The target was a DUF503 domain-containing protein from a Bacillota bacterium.

Target sequence: MVVALMTLDLRLEAHSLKEKRMVVKSVLSRMHQRHNLSVYEASCHDVHNRACLAAAWVGPDPDSARRVLESVISLAEQAGAELLAQGLEFF

Starting nanobody, numbered sequentially along the chain: EVQLVESGGGQVETGGSLRLSCQASGSPFSRYSMAWFRQRPGKEREFVATIGNIYGIATYGSSVKGRFTISRDNAKSTVYLQMNSLKPEDTAVYYCYAKRLFRESWGQGTQVTVSS

Predicted complex (target, then binder):
């Protein structure tokens, strides 16, 4: 059993906070639905072209955590985001 | 806090190769996501490449994908940027960047000049 904190630092092509919120809401919803992650936008709230996301996850092993991390990166990229930084810590 | 020092910059001809290094100290390197950014003359700092802290998952800016490779050696607390097929538009100051959660650190930068 592993508990993980995943973080994504994203650059977005959004030109307003309204456009950003739509993209971020879609990404967070997909992360939650596909992987049952506890997710939210952790910082960069007033920056229209950045989103700093955090996700908590519990699962059976580190290989499973890798697959989830790869999947959430892919979800962000499919929404048009560019990954600037990623983090993973186990507890 | 982590301190970052870049090296390996210099002058190279178009089509050439260069390898940048970034040495980290003062904090556990293995907990940091690492990245390279660059600032071209008269332009804003732009993303080049990033590599994750545990699985080494790398992603690249579109202008460098296929030509540049980011890597890391946690035993040496070092991140690298291998730059191949260099172009004059790659001329910039290259900055090392480290991020863990909401903490970030920047290096002082190293100059890369690509001549025609």
């Amino acid at each position: 059993m592993v508990v993980a904190l995943m973080t994504l630092d994203l650059r977005l092509e959004a030109h307003s906070l309204k456009e950003k919120r739509m993209v971020v809401k879609s990404v967070l919803s997909r992360m939650h639905q596909r992987h049952n992650l506890s997710v939210y936008e952790a910082s960069c709230h007033d920056v229209h072209n950045r989103a700093c996301l955090a996700a908590a996850w519990v699962g059976p092993d580190p290989d499973s955590a890798r697959r989830v991390l790869e999947s959430v990166i892919s979800l962000a990229e499919q929404a048009g985001a560019e990954l600037l930084a990623q983090g993973l810590e186990f507890f | 806090e982590v301190q970052l020092v870049e090296s390996g910059g210099g002058q190279v001809e178009t089509g050439g190769s260069l390898r940048l290094s970034c040495q980290a100290s003062g904090s556990p390197f293995s907990r940091y996501s690492m990245a390279w950014f660059r600032q071209r003359p008269g332009k804003e700092r732009e993303f080049v490449a990033t590599i994750g802290n545990i699985y080494g998952i790398a992603t690249y800016g579109s202008s460098v994908k296929g030509r540049f490779t980011i890597s890391r050696d946690n035993a040496k607390s070092t991140v690298y940027l291998q730059m191949n097929s260099l172009k004059p538009e790659d001329t910039a100051v290259y900055y090392c960047y480290a991020k863990r959660l909401f903490r970030e650190s920047w290096g002082q930068g190293t100059q890369v000049t690509v001549s025609s």

All structures and outcomes here were computed, and none was confirmed by experiment.

The predicted outcome of S33T with Y55L was a large loss of binding. In the starting nanobody, Ser33 of CDR1 hydrogen-bonded to the backbone of target Gln86, while Tyr55 of CDR2 bonded to the backbone of target Pro62 and lay against Arg66 and Leu88. The mutant could not be placed reliably on the target. Threonine's extra methyl may have crowded the target strand, or leucine may have been a poor substitute for a flat ring. The starting sequence remained the working design.

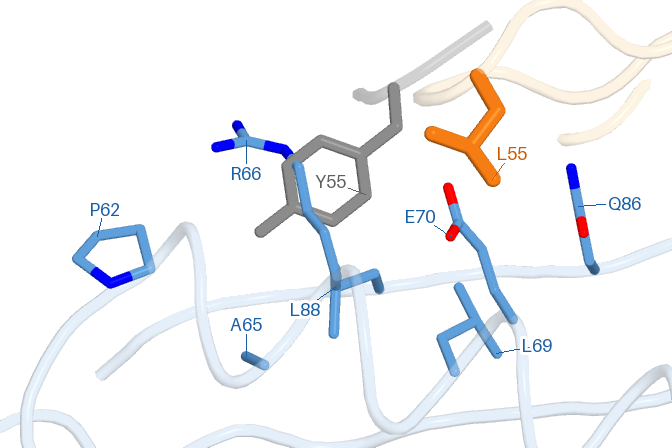
Y55L near target Pro62, Arg66 and Leu88, with the old side chain gray, the new one orange and target residues blue. The close-ups each come from a single predicted structure, whose polar contacts are dashed; the text goes by what most predictions agree on, which may be fewer bonds.

I54T had essentially no effect on modelled binding. Ile54 in CDR2 had rested against target Leu88 and Phe90. Threonine gave up Phe90 but stayed against Leu88 and hydrogen-bonded to its backbone, so a polar contact may have offset the lost hydrophobic one. The change was not kept.

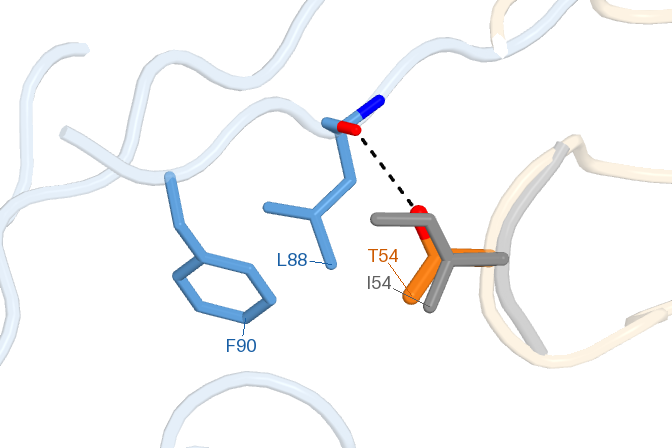
I54T beside target Leu88 and Phe90.

S33H with F102Q amounted to a major predicted setback. Histidine put a ring where the small Ser33 had reached the backbone of target Gln86, and glutamine removed the CDR3 ring that had covered target Ala42 and Ser43. No dependable binding mode emerged, and either crowding or lost packing could have been responsible.

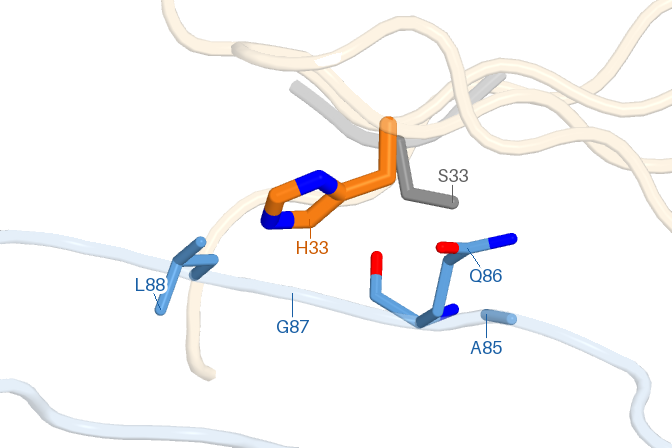
S33H beside the target strand from Ala85 to Leu88.

Predicted affinity after Y55F and G56S stood level with that of the working design. Without its hydroxyl, binder residue 55 lost the hydrogen bond to target Pro62, but the ring still met Arg66 and Leu88 and now touched Phe90. Its CDR2 neighbour at 56 made no lasting target contact as either glycine or serine. The hydroxyl looked dispensable, though neither change was carried forward here.

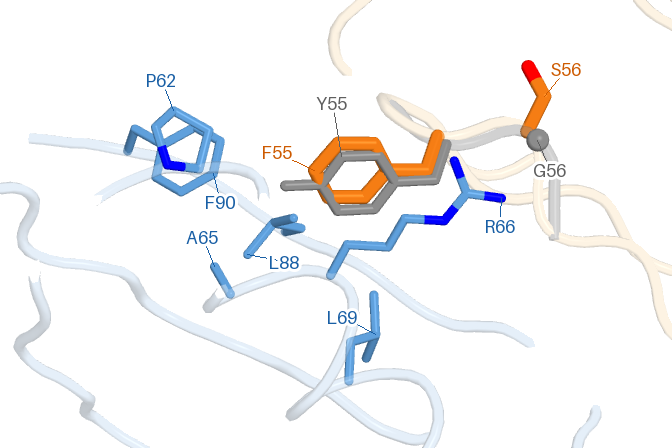
Y55F and G56S near target Pro62, Arg66, Leu88 and Phe90.

The mutant carrying K99H and L101T had lower computed affinity than the working design. Lys99 in CDR3 had touched target Ala85 and formed a salt bridge with Asp9, while sitting close to the like charge of Arg50. Histidine retained only the Ala85 contact. Binder Leu101 had just grazed target Leu5, Thr7 and Glu89, whereas threonine hydrogen-bonded to Glu89. Elsewhere, binder Tyr55 gained a bond to the backbone of target Arg66 and binder Phe102 reached target Thr7, but binder Thr50 lost its bond to the backbone of target Leu84. The losses apparently outweighed the gains, though neither change could be blamed alone.

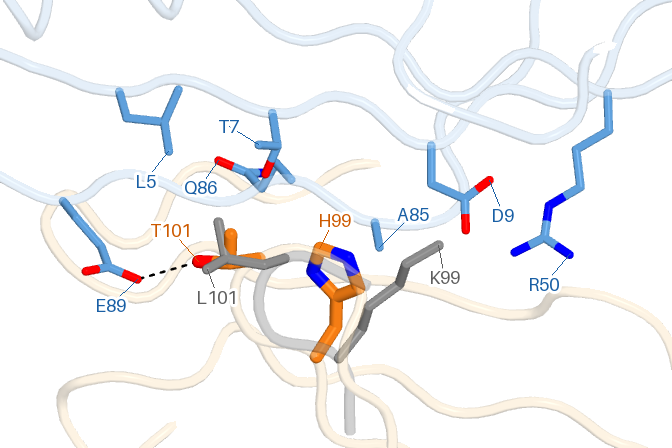
K99H and L101T among target Asp9, Arg50, Ala85 and Glu89.

The computed outcome of P28T with Y55F was no real difference in binding. Position 28 in CDR1 had no persistent contact with the target before or after. Binder Phe55 again lost the bond to target Pro62 while staying against Arg66 and Leu88, which strengthened the case that the ring mattered more than the hydroxyl. The working design stayed as it was.

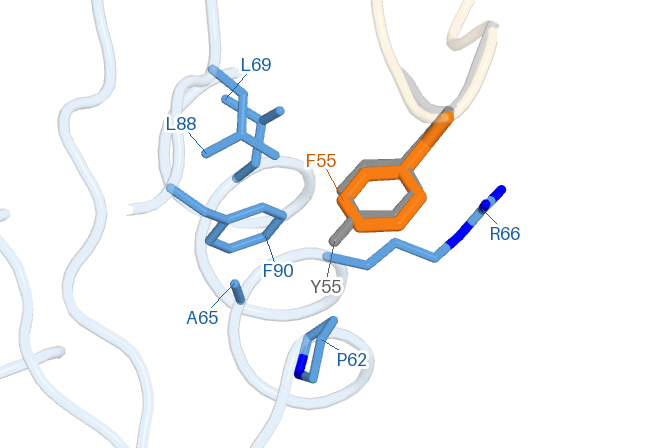
Y55F with target Pro62, Arg66 and Leu88.

I57T with L101I was predicted to be strongly unfavorable. Ile57 in CDR2 had leaned on Leu69 and Glu70 of the target helix, with its backbone hydrogen-bonded to target Gln86. Threonine preserved the branching but was smaller and more polar, and the mutant found no convincing position on the target. Since binder Leu101 had made only glancing contacts, weaker helix packing seemed the likelier cause, but the pair did not establish that.

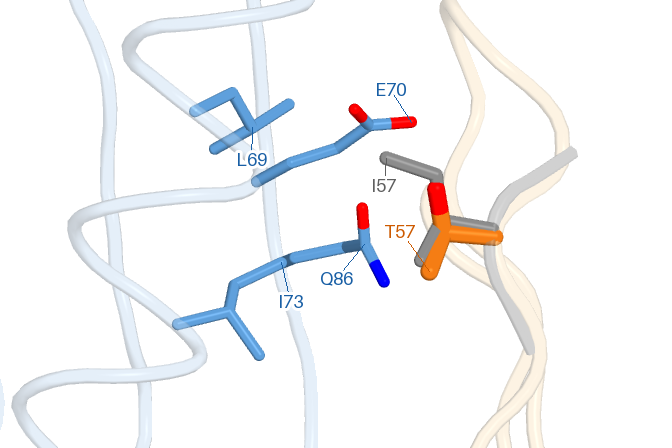
I57T, laid onto the working design's pose, near target Leu69, Glu70, Ile73 and Gln86.

Taken together, S33T and I57T were a severe setback in the prediction. Both original binder residues had hydrogen-bonded to target Gln86, and the mutant's placement was too uncertain to show what became of those bonds. Each change had now fared badly with different partners, suggesting a tight fit around this part of the strand, although neither had been tested alone.

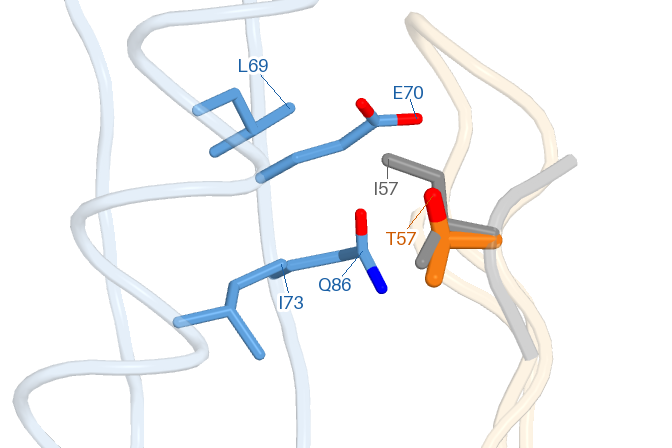
I57T superimposed on the working design's pose, with target Leu69, Glu70, Ile73 and Gln86.

Modelled affinity after N53H stood below that of the working design. Asn53 in CDR2 had hydrogen-bonded to the backbone of target Leu88, and histidine did the same. Binder Tyr55 even gained a bond to the backbone of target Arg66. The contacts did not explain the loss.

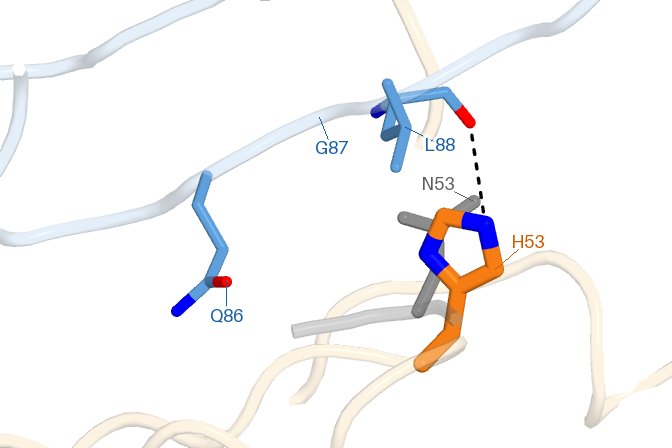
N53H beside target Gln86, Gly87 and Leu88.

Against the working design, the mutant with T50I and F102T had far lower predicted affinity. Thr50 in CDR2 had nestled against target Leu83 and Leu84 and hydrogen-bonded to the Leu84 backbone. Isoleucine had no hydroxyl to offer, and threonine at binder position 102 had much less surface than phenylalanine for covering target Ala42 and Ser43. With no trustworthy model of the complex, both explanations remained open.

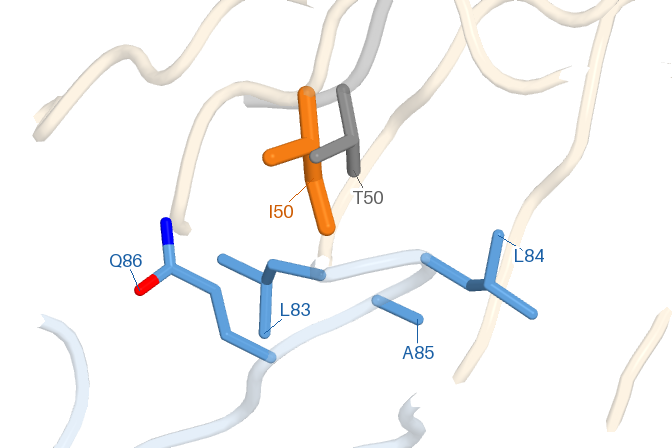
T50I beside the target strand from Leu83 to Gln86.

The expected outcome of T50L with N53Q was a steep loss of binding. Both changes altered CDR2 residues that had bonded to the target backbone, at Leu84 and Leu88 respectively. Leucine removed a hydroxyl, and glutamine moved an amide one carbon farther out. The mutant did not settle into a clear pose, perhaps because bonds to a strand's backbone leave little freedom in distance and angle.

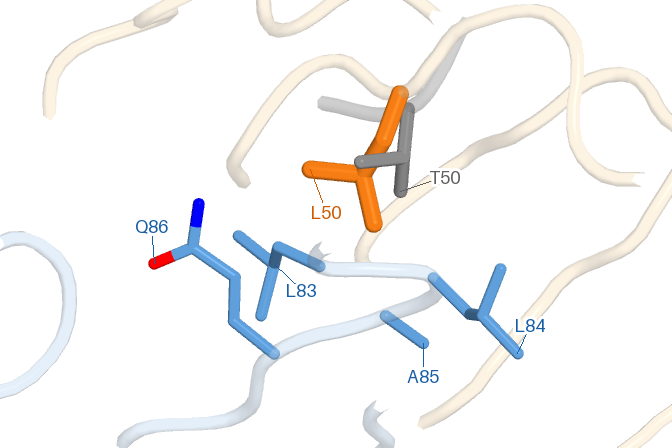
T50L with target Leu83, Leu84, Ala85 and Gln86.

T50R with G52M was highly unfavorable for computed binding. Binder Gly52 had only brushed target Gln86, and the compact Thr50 had fitted against target Leu83 and Leu84. Long side chains at both CDR2 positions may have held the loop away from the strand, but the predicted arrangement was too doubtful to confirm it.

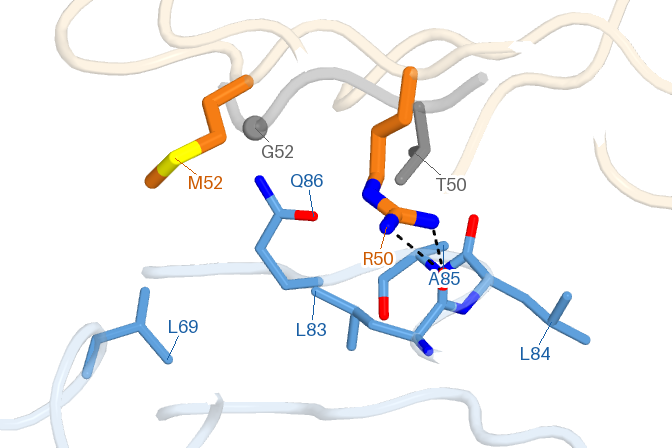
T50R and G52M near target Leu69, Leu83, Leu84 and Gln86.

Y55L with F102Y added up to a large predicted setback. Leucine again removed the binder ring that had lain against target Arg66 and Leu88, while tyrosine added a hydroxyl to the ring facing target Ala42 and Ser43. No reliable complex was obtained. Both Leu55 mutants had now done badly where the Phe55 mutants had held level, which was consistent with a need for an aromatic side chain, although the accompanying changes could also have caused the losses.

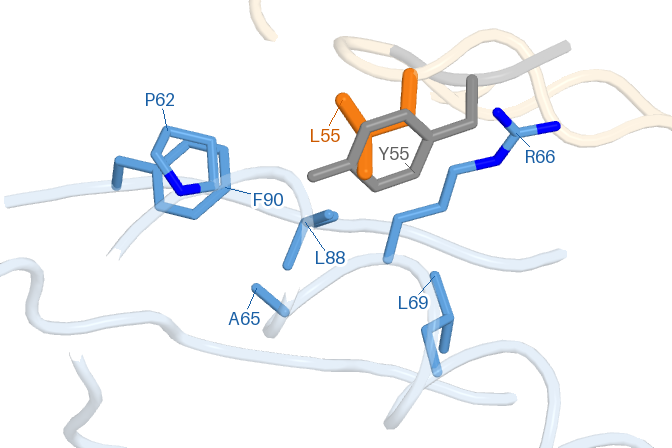
Y55L among target Pro62, Arg66, Leu88 and Phe90.

Predicted affinity after I54F and Y55F stood above that of the working design. Binder Phe54 kept isoleucine's contacts with target Leu88 and Phe90 and extended to Pro62. Binder Phe55 gave up the hydrogen bond to Pro62, held on to target Arg66 and Leu88, and added Asp63 and Ala65. The adjacent rings appeared to cover the largely nonpolar patch between helix and strand more fully. The earlier neutral results with Y55F pointed toward Phe54 or the combination, but I54F was never tried alone. This mutant became the working design.

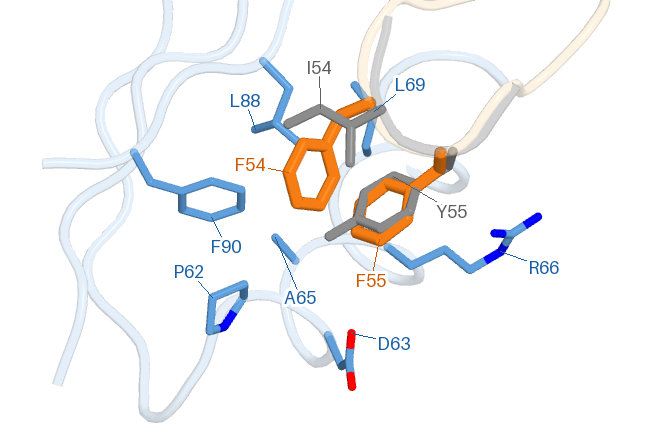
I54F and Y55F among target Pro62, Asp63, Ala65, Arg66, Leu88 and Phe90.

The mutant bearing N53F and F54R had much lower modelled affinity than the new working design. Phenylalanine at binder position 53 lacked the amide suited to bonding with the backbone of target Leu88. Arginine at 54 introduced a charge where a ring had met the nonpolar Pro62, Leu88 and Phe90 of the target. Either mismatch could have explained why no well-defined pose was found, and both changes were dropped.

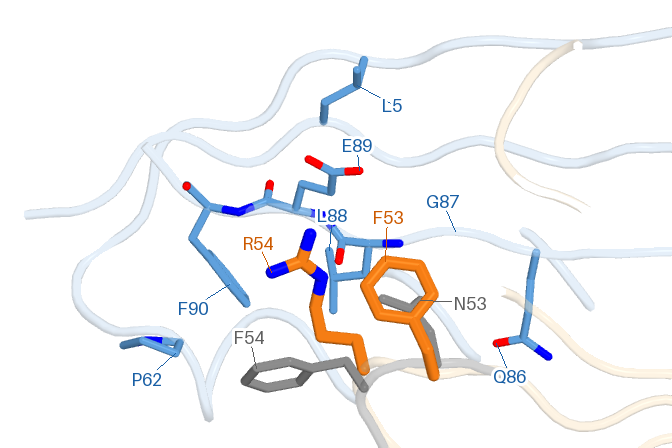
N53F and F54R, overlaid on the working design's pose, near target Pro62, Leu88 and Phe90.

The predicted outcome of K99T was a gain in binding. Threonine at this CDR3 position surrendered the salt bridge to target Asp9 and only skimmed Ala85, but it also removed a positive charge from beside target Arg50. Binder Tyr97 now hydrogen-bonded to both Asp9 and Arg50, and binder Phe102 gained contact with target Leu53. Relief of repulsion was probably not the whole story, since the earlier mutant with His99 and Thr101 had also removed the lysine and fared worse. The shorter threonine may have left room for Tyr97 to engage. The change was kept.

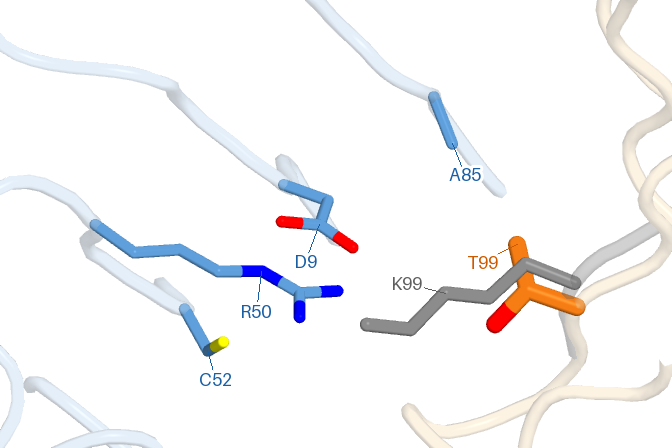
K99T near target Asp9, Arg50, Cys52 and Ala85.

The best design overall carried I54F, Y55F and K99T. It was predicted to bind far better than the starting nanobody, and its interface was modelled with confidence.

Final sequence: EVQLVESGGGQVETGGSLRLSCQASGSPFSRYSMAWFRQRPGKEREFVATIGNFFGIATYGSSVKGRFTISRDNAKSTVYLQMNSLKPEDTAVYYCYATRLFRESWGQGTQVTVSS

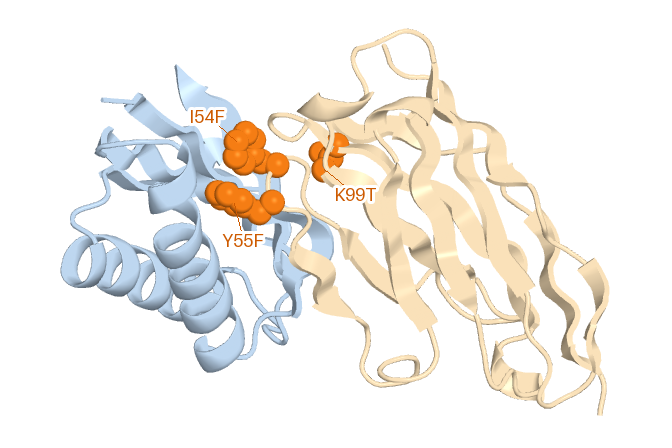
The whole final complex, with the target pale blue, the binder pale orange and the I54F, Y55F and K99T side chains as orange spheres.

The predictions favored a binder that followed the target strand from Leu84 to Leu88 with short polar side chains. Binder Thr50, Ser33 and Asn53 hydrogen-bonded to the backbone of target Leu84, Gln86 and Leu88 respectively. Every mutant that enlarged one of them lost ground, although only N53H did so as a single change.

Around those bonds, the models favored hydrophobic cover. Aromatic rings at binder positions 54 and 55 spanned the target's helix and strand, Ile57 lay against the helix, and Phe102 covered target Thr7, Ala42, Ser43, Cys52 and Leu53. The binder's framework residues Phe37 and Phe47 rested on target Leu84. Near target Asp9 and Arg50, a small neutral threonine at binder position 99 was preferred, with Tyr97 supplying the hydrogen bonds. The final model also had salt bridges from binder Arg31 and Arg100 to target Glu89, and from binder Glu104 to target Arg50, though no mutant tested them.

The predictions argued against added bulk at binder positions 33, 50, 52 and 53, arginine at 54, leucine at 55, threonine at 57 and replacement of Phe102, mostly on the evidence of paired changes. They also argued against keeping lysine at 99 for its salt bridge when a like charge on the target sat beside it.